Substitutions in a minibinder against a bacterial cupin protein

The target is a bacterial (S)-ureidoglycine aminohydrolase cupin domain-containing protein.

Target sequence: MPSMYHQPPTAVTGPLEPRGQREGADSGDPQIAWTAFDSSDDVKVGVWEAAAGGWPIVNRENTETCYIISGRATITDDETGEKNEISAGHVVTFPKGWSGRWDVTETIRKVYCIAVPATDG

Starting binder: NFNTPEARRRARLVLARAKRLIEAVRKAGSDDQRQKRLIALARHLREKRPHALPEDYDEAMRIFRALAKEAQRRRGPSNQPP

Computed backbone of the complex, before any changes:
Amino acid sequence: MPSMYHQPPTAVTGPLEPRGQREGADSGDPQIAWTAFDSSDDVKVGVWEAAAGGWPIVNRENTETCYIISGRATITDDETGEKNEISAGHVVTFPKGWSGRWDVTETIRKVYCIAVPATDG
Amino acid sequence: NFNTPEARRRARLVLARAKRLIEAVRKAGSDDQRQKRLIALARHLREKRPHALPEDYDEAMRIFRALAKEAQRRRGPSNQPP
Repeated sequence: MPSMYHQPPTAVTGPLEPRGQREGADSGDPQIAWTAFDSSDDVKVGVWEAAAGGWPIVNRENTETCYIISGRATITDDETGEKNEISAGHVVTFPKGWSGRWDVTETIRKVYCIAVPATDG
Repeated sequence: NFNTPEARRRARLVLARAKRLIEAVRKAGSDDQRQKRLIALARHLREKRPHALPEDYDEAMRIFRALAKEAQRRRGPSNQPP
């Protein structure tokens, strides 16, 4: 019988676990940090932060919806060529299969929710 | 606009390189090499979109999506960071 999950506001605004440079970075030195929250098996939820820098994304494995707490990045969509600036207050969804790139210009922090596919066993 | 010889030549060159990059992805000998080549193809398409004929771009993107999906399937689940 599942119960709800929750986190205090300080878990969102406070320190995050350092994770090193974002894999695949091709500009700057974007150091990332993130802390995962307990959640149900069908989603991954947490808070993530990246310093300025850029990296490509090819064919996202799972859909991610996130809310931008602070900071600024330009998101380039490879399908359309569109560039969209994201910053505090934006709700952003990167669908499964999405390709593009992030170019972070001000340290960006987000709450993320990533879909997790059902396991076969 | 593709009404000048220079624009048409530029469009042909963009397509020719896209085709070479597609073949390089197909010939990749490892998951790591395939990923790097997919990134290169995506970069080319992104940067040269203004110079590509729309129908050529759409076809190259269709091929890119198929190759990227197949590469992910071969690699298996879960290298996606938050």

Every structure and outcome here is a computed prediction, not a laboratory measurement.

1. Problem: Is the K69->E variant an improvement over the starting binder, our first template? Solution: No, it is predicted to be a large step backward. K69, on helix 3, only grazes target N59, yet with glutamate the binder cannot be reliably placed. Charge reversal near an acidic target surface may matter, but that faint contact explains little.

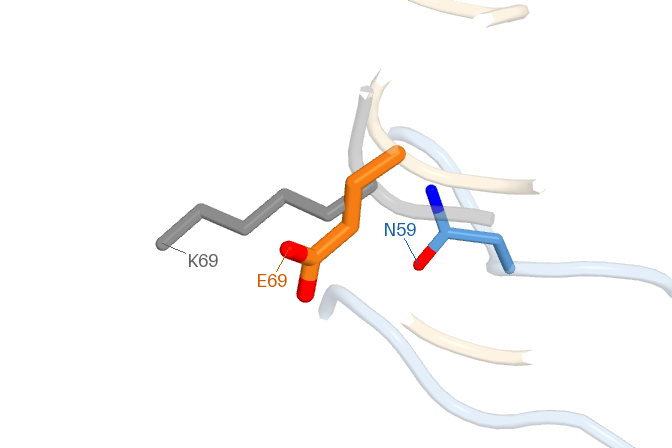
K69->E beside target N59, with the old side chain gray, the new one orange and the target's residues blue. Here and below, any dashes link polar atoms that lie close in one sampled model; the text goes by what most predictions agree on, which may be fewer bonds.

2. Problem: What is the verdict on F64->L? Solution: Unfavourable, with weaker predicted binding. The F64 ring on helix 3 rests against target V58 and S99, and the variant has no dependable binding position. In this template, the smaller leucine may cover that patch less well.

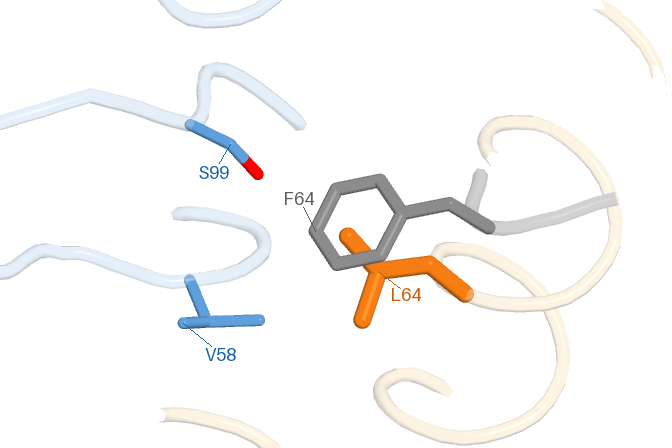
F64->L with target V58 and S99.

3. Problem: Should we worry about what R49->K does to binding? Solution: Yes, binding is predicted to worsen sharply. R49, on helix 2, hydrogen-bonds to the backbone of target E79 and T80 and lies against T80. Lysine keeps the charge but leaves the docking uncertain, suggesting that arginine's reach and branched array of hydrogen-bond donors matter.

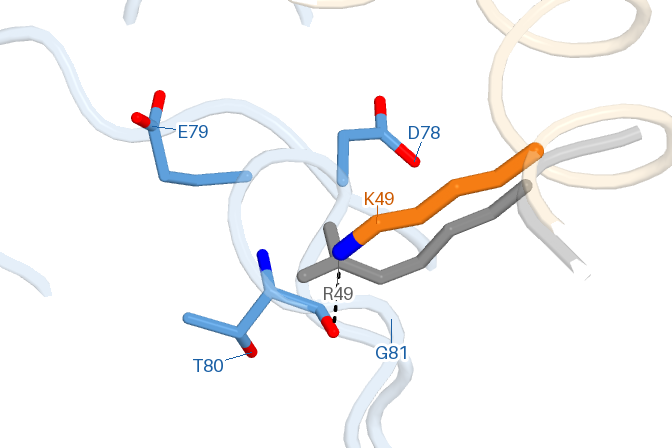
R49->K with target D78, E79, T80 and G81.

4. Problem: Could P81->A weaken the interaction with the target? Solution: Yes, a weaker interaction is predicted, with no clear binding mode. P81, in the binder's tail loop, has no lasting target contact in the template, so contacts do not explain this. Proline's rigidity may help position the tail.

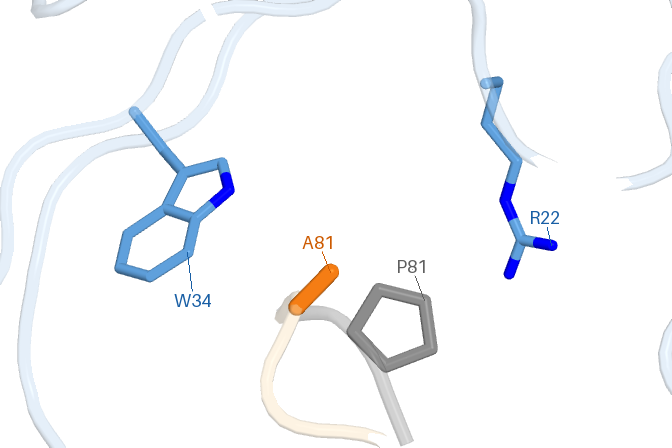
P81->A with target R22 and W34.

5. Problem: Are R49->K and K69->E together expected to increase affinity? Solution: No, a large decrease is expected. The pair alters R49's hydrogen-bonding group and K69's glancing contact with target N59, and no convincing complex emerges. Each substitution fares poorly alone, and neither rescues the other.

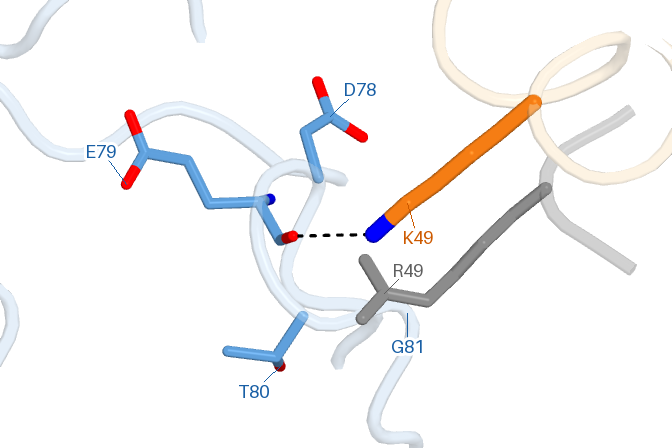
R49->K from the paired variant, with target D78 through G81.

6. Problem: Weaker or stronger: the binder with R46->Q and F64->H? Solution: Much weaker in the prediction, with its placement unresolved. R46, on helix 2, forms a salt bridge with target D78 and lies against T76, D78 and the like-charged R101. Glutamine cannot make that bridge, while histidine brings a more polar ring to target V58. Either substitution could be responsible.

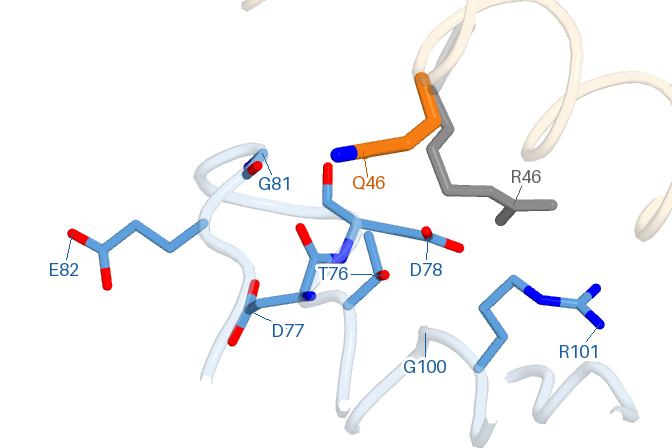
R46->Q laid onto the template's pose, with target residues including T76, D78 and R101.

7. Problem: Does A68->T improve on the template? Solution: No, it is modelled as a major step backward. A68, on helix 3, sits against target N59, and the threonine variant finds no reliable fit. Its branched side chain may be too bulky for that space.

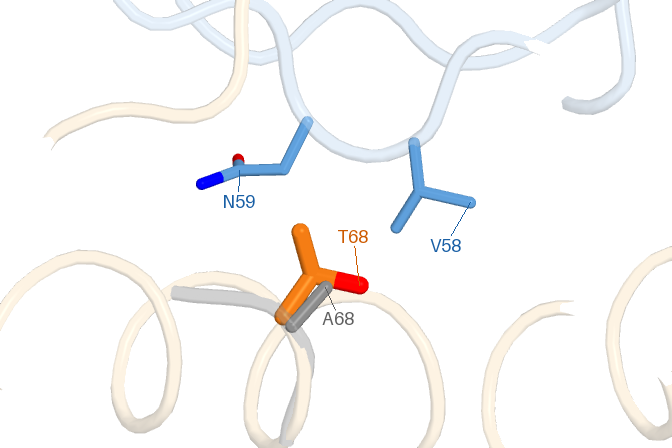
A68->T laid onto the template's pose, with target V58 and N59.

8. Problem: What is the verdict on L38->Y with R65->W? Solution: Unfavourable, with far weaker predicted binding. L38, on helix 2, just brushes target V58, while R65, on helix 3, forms a salt bridge with target E79. The variant's docking is uncertain. Losing that charge pair is a plausible cause, but so is added aromatic bulk at either position.

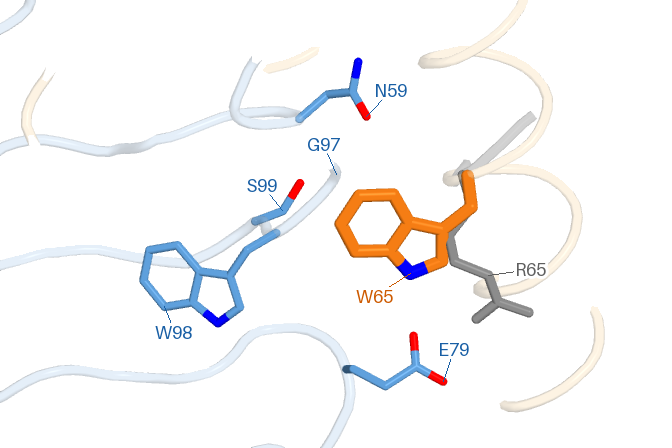
R65->W laid onto the template's pose, with target residues including N59, E79 and S99.

9. Problem: Is Q72->M a cause for concern? Solution: Yes, binding is predicted to worsen. Q72, on helix 3, lies against target E61, and methionine yields no trustworthy arrangement. The side chains are similar in size, so the polar amide may be what suits this acidic neighbour.

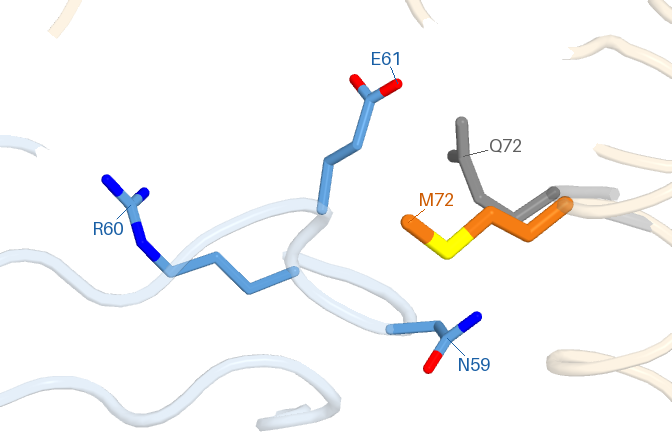
Q72->M with target N59, R60 and E61.

10. Problem: Could Y57->H weaken the interaction? Solution: Unlikely; it is predicted to strengthen it greatly. Y57, on helix 3, hydrogen-bonds to the backbone of target D78. H57 makes no consistent contact, but binder R49 gains a bond to that same backbone. The smaller ring may give R49 better access to the loop. This variant becomes the template.

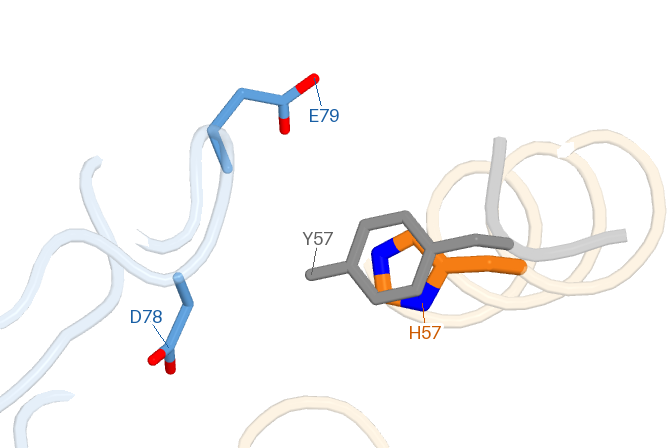
Y57->H with target D78 and E79.

11. Problem: Is F64->L expected to increase affinity on the H57 template? Solution: Yes, an increase is expected. Leucine keeps phenylalanine's contact with target V58 but gives up S99. Binder H57 now bonds to the backbone of target D78 and E79, and binder R49 trades its backbone bond with D78 for one with T80. Given the opposite outcome in variant 2, leucine's effect appears to depend on position 57, perhaps through how helix 3 settles. L64 joins the template.

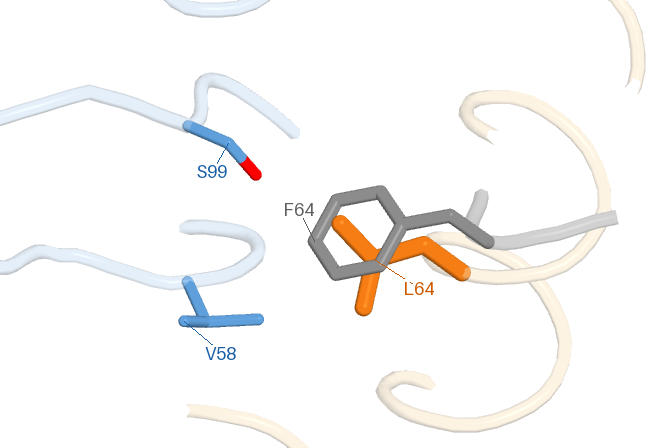
F64->L near target V58 and S99.

12. Problem: Weaker or stronger: the binder with R65->E and P82->A? Solution: Far weaker, as modelled, and without a well-defined complex. Glutamate replaces R65's salt bridge to target E79 with a potential repulsion. The binder's last residue, P82, touches target E64 and bonds through its backbone to target W48, a fit alanine might loosen. The two effects cannot be separated.

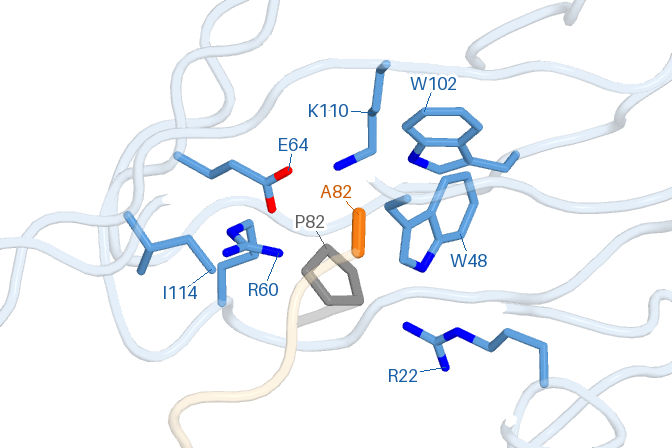
P82->A with target residues including W48, E64 and I114.

13. Problem: Is R49->M an improvement over the template? Solution: No, a large setback is predicted. R49 bonds to the backbone of target E79 and T80 and rests on T80 and G81. Methionine is long but has no side-chain hydrogen-bond donor, which may explain why the variant cannot be placed with confidence.

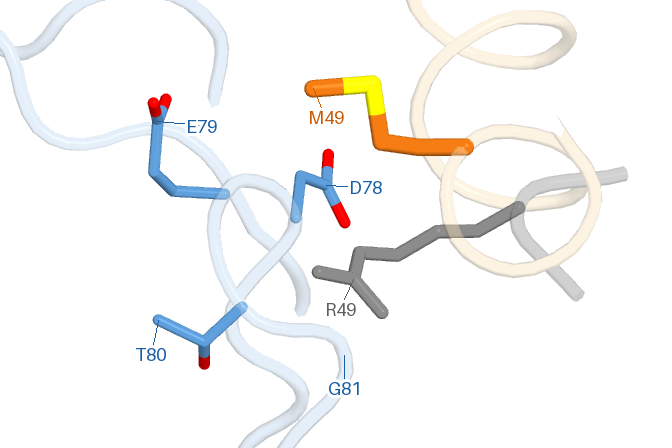
R49->M laid onto the template's pose, with target D78 through G81.

14. Problem: What is the verdict on R49->S? Solution: Unfavourable, with much weaker computed binding and no settled position on the target. Serine can donate a hydrogen bond, but is probably too short to reach the backbone of target E79 and T80 as arginine does.

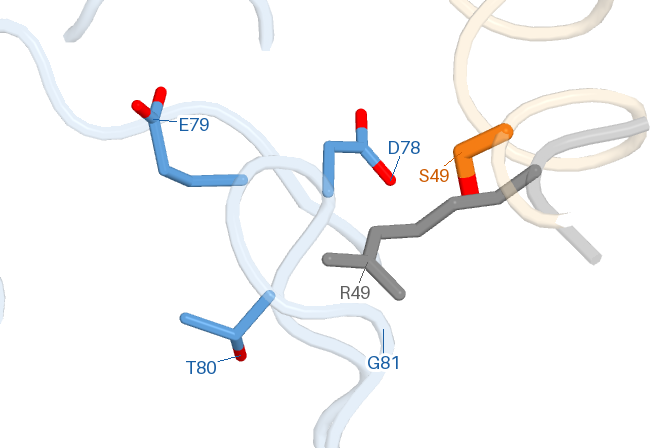
R49->S with target D78 through G81.

15. Problem: Should Q72->A worry us? Solution: Yes, binding is predicted to worsen greatly. Alanine loses glutamine's contact with target E61, and binder L64 loses its contact with target V58. Q72 may therefore help seat a longer stretch of helix 3.

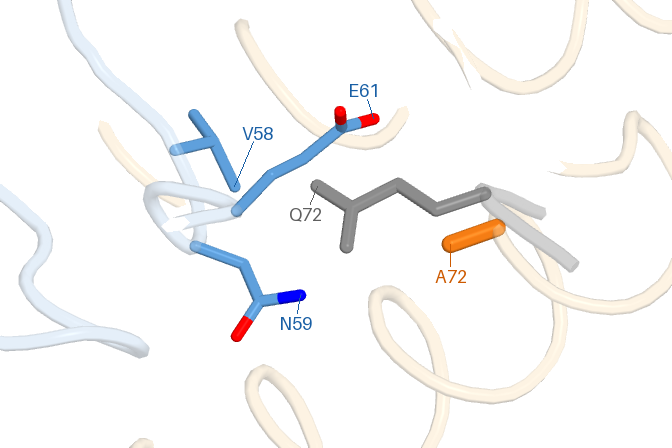
Q72->A with target V58, N59 and E61.

16. Problem: Could D58->R with K69->E weaken the interaction? Solution: Unlikely; the pair is predicted to strengthen it. D58, on helix 3, holds a negative charge near target E79, whereas R58 brings a positive one and light contact. E69 grazes target N59 just as lysine does. Relief of repulsion is plausible, since K69->E alone fares badly in variant 1, but that template differs and D58->R is never tested alone. Both substitutions enter the template.

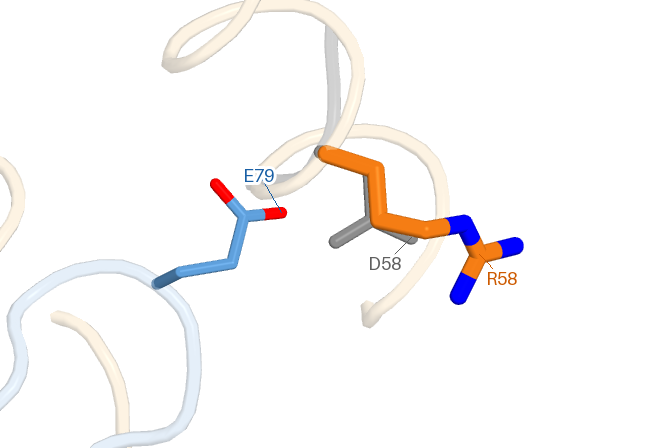
D58->R with target E79.

17. Problem: Are R49->Q and N79->W expected to increase affinity? Solution: No, a decrease is expected. Q49 bonds to the backbone of target E79 and G81, but lacks arginine's T80 bond and its packing against T80 and G81. In the tail, N79's hydrogen bond to target K44 gives way to a faint contact between W79 and target V116. Either loss could contribute, and the template stays unchanged.

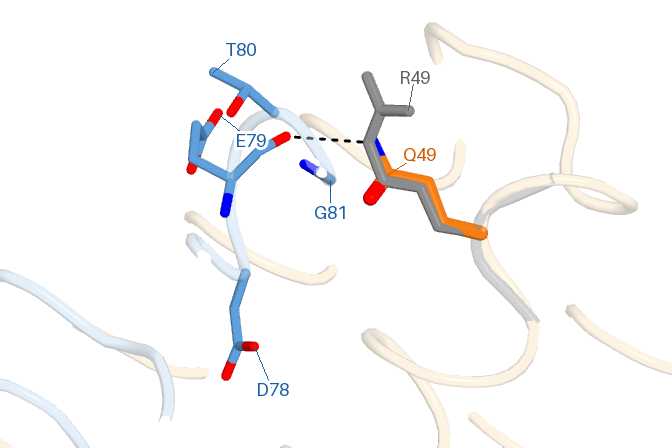
R49->Q with target D78 through G81.

The best design is variant 16, which carries Y57->H, D58->R, F64->L and K69->E. It has a confidently modelled interface and is predicted to bind far better than the start.

Final binder: NFNTPEARRRARLVLARAKRLIEAVRKAGSDDQRQKRLIALARHLREKRPHALPEDHREAMRILRALAEEAQRRRGPSNQPP

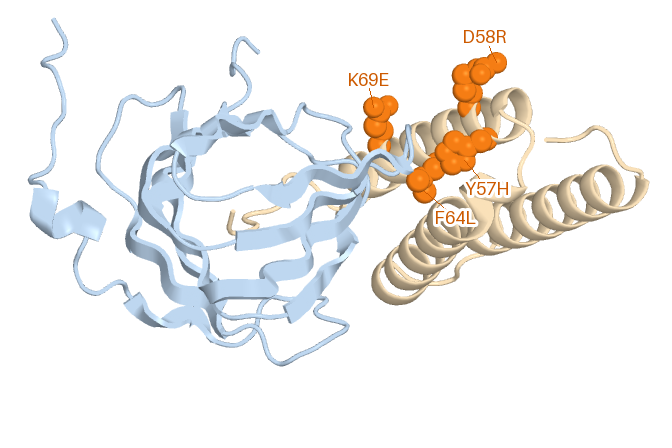
The final complex, with the target pale blue, the binder pale orange and the side chains that differ from the start as orange spheres.

At the target's acidic D78 to T80 loop, the predictions favour positive charges and hydrogen-bond donors. Binder R46 and R65 form salt bridges with target D78 and E79, while binder R49 and H57 bond to the loop's backbone. Position 49 prefers arginine to lysine, methionine or serine, and position 57 prefers histidine to tyrosine.

Further along helix 3, they favour leucine at 64 against target V58 once H57 is present, a small alanine at 68 against target N59, and glutamine at 72, which bonds to N59 and touches target E61. Binder R75 adds a salt bridge to E61. In the tail, N79 bonds to target K44, P81 rests on target W34, and P82 lies against target W48, Y112 and I114.

The predictions argue against replacing binder R49, Q72 or P81, adding bulk at 68 and, more tentatively, placing acidic side chains near target E79. They also caution against assuming that a substitution behaves alike on every template.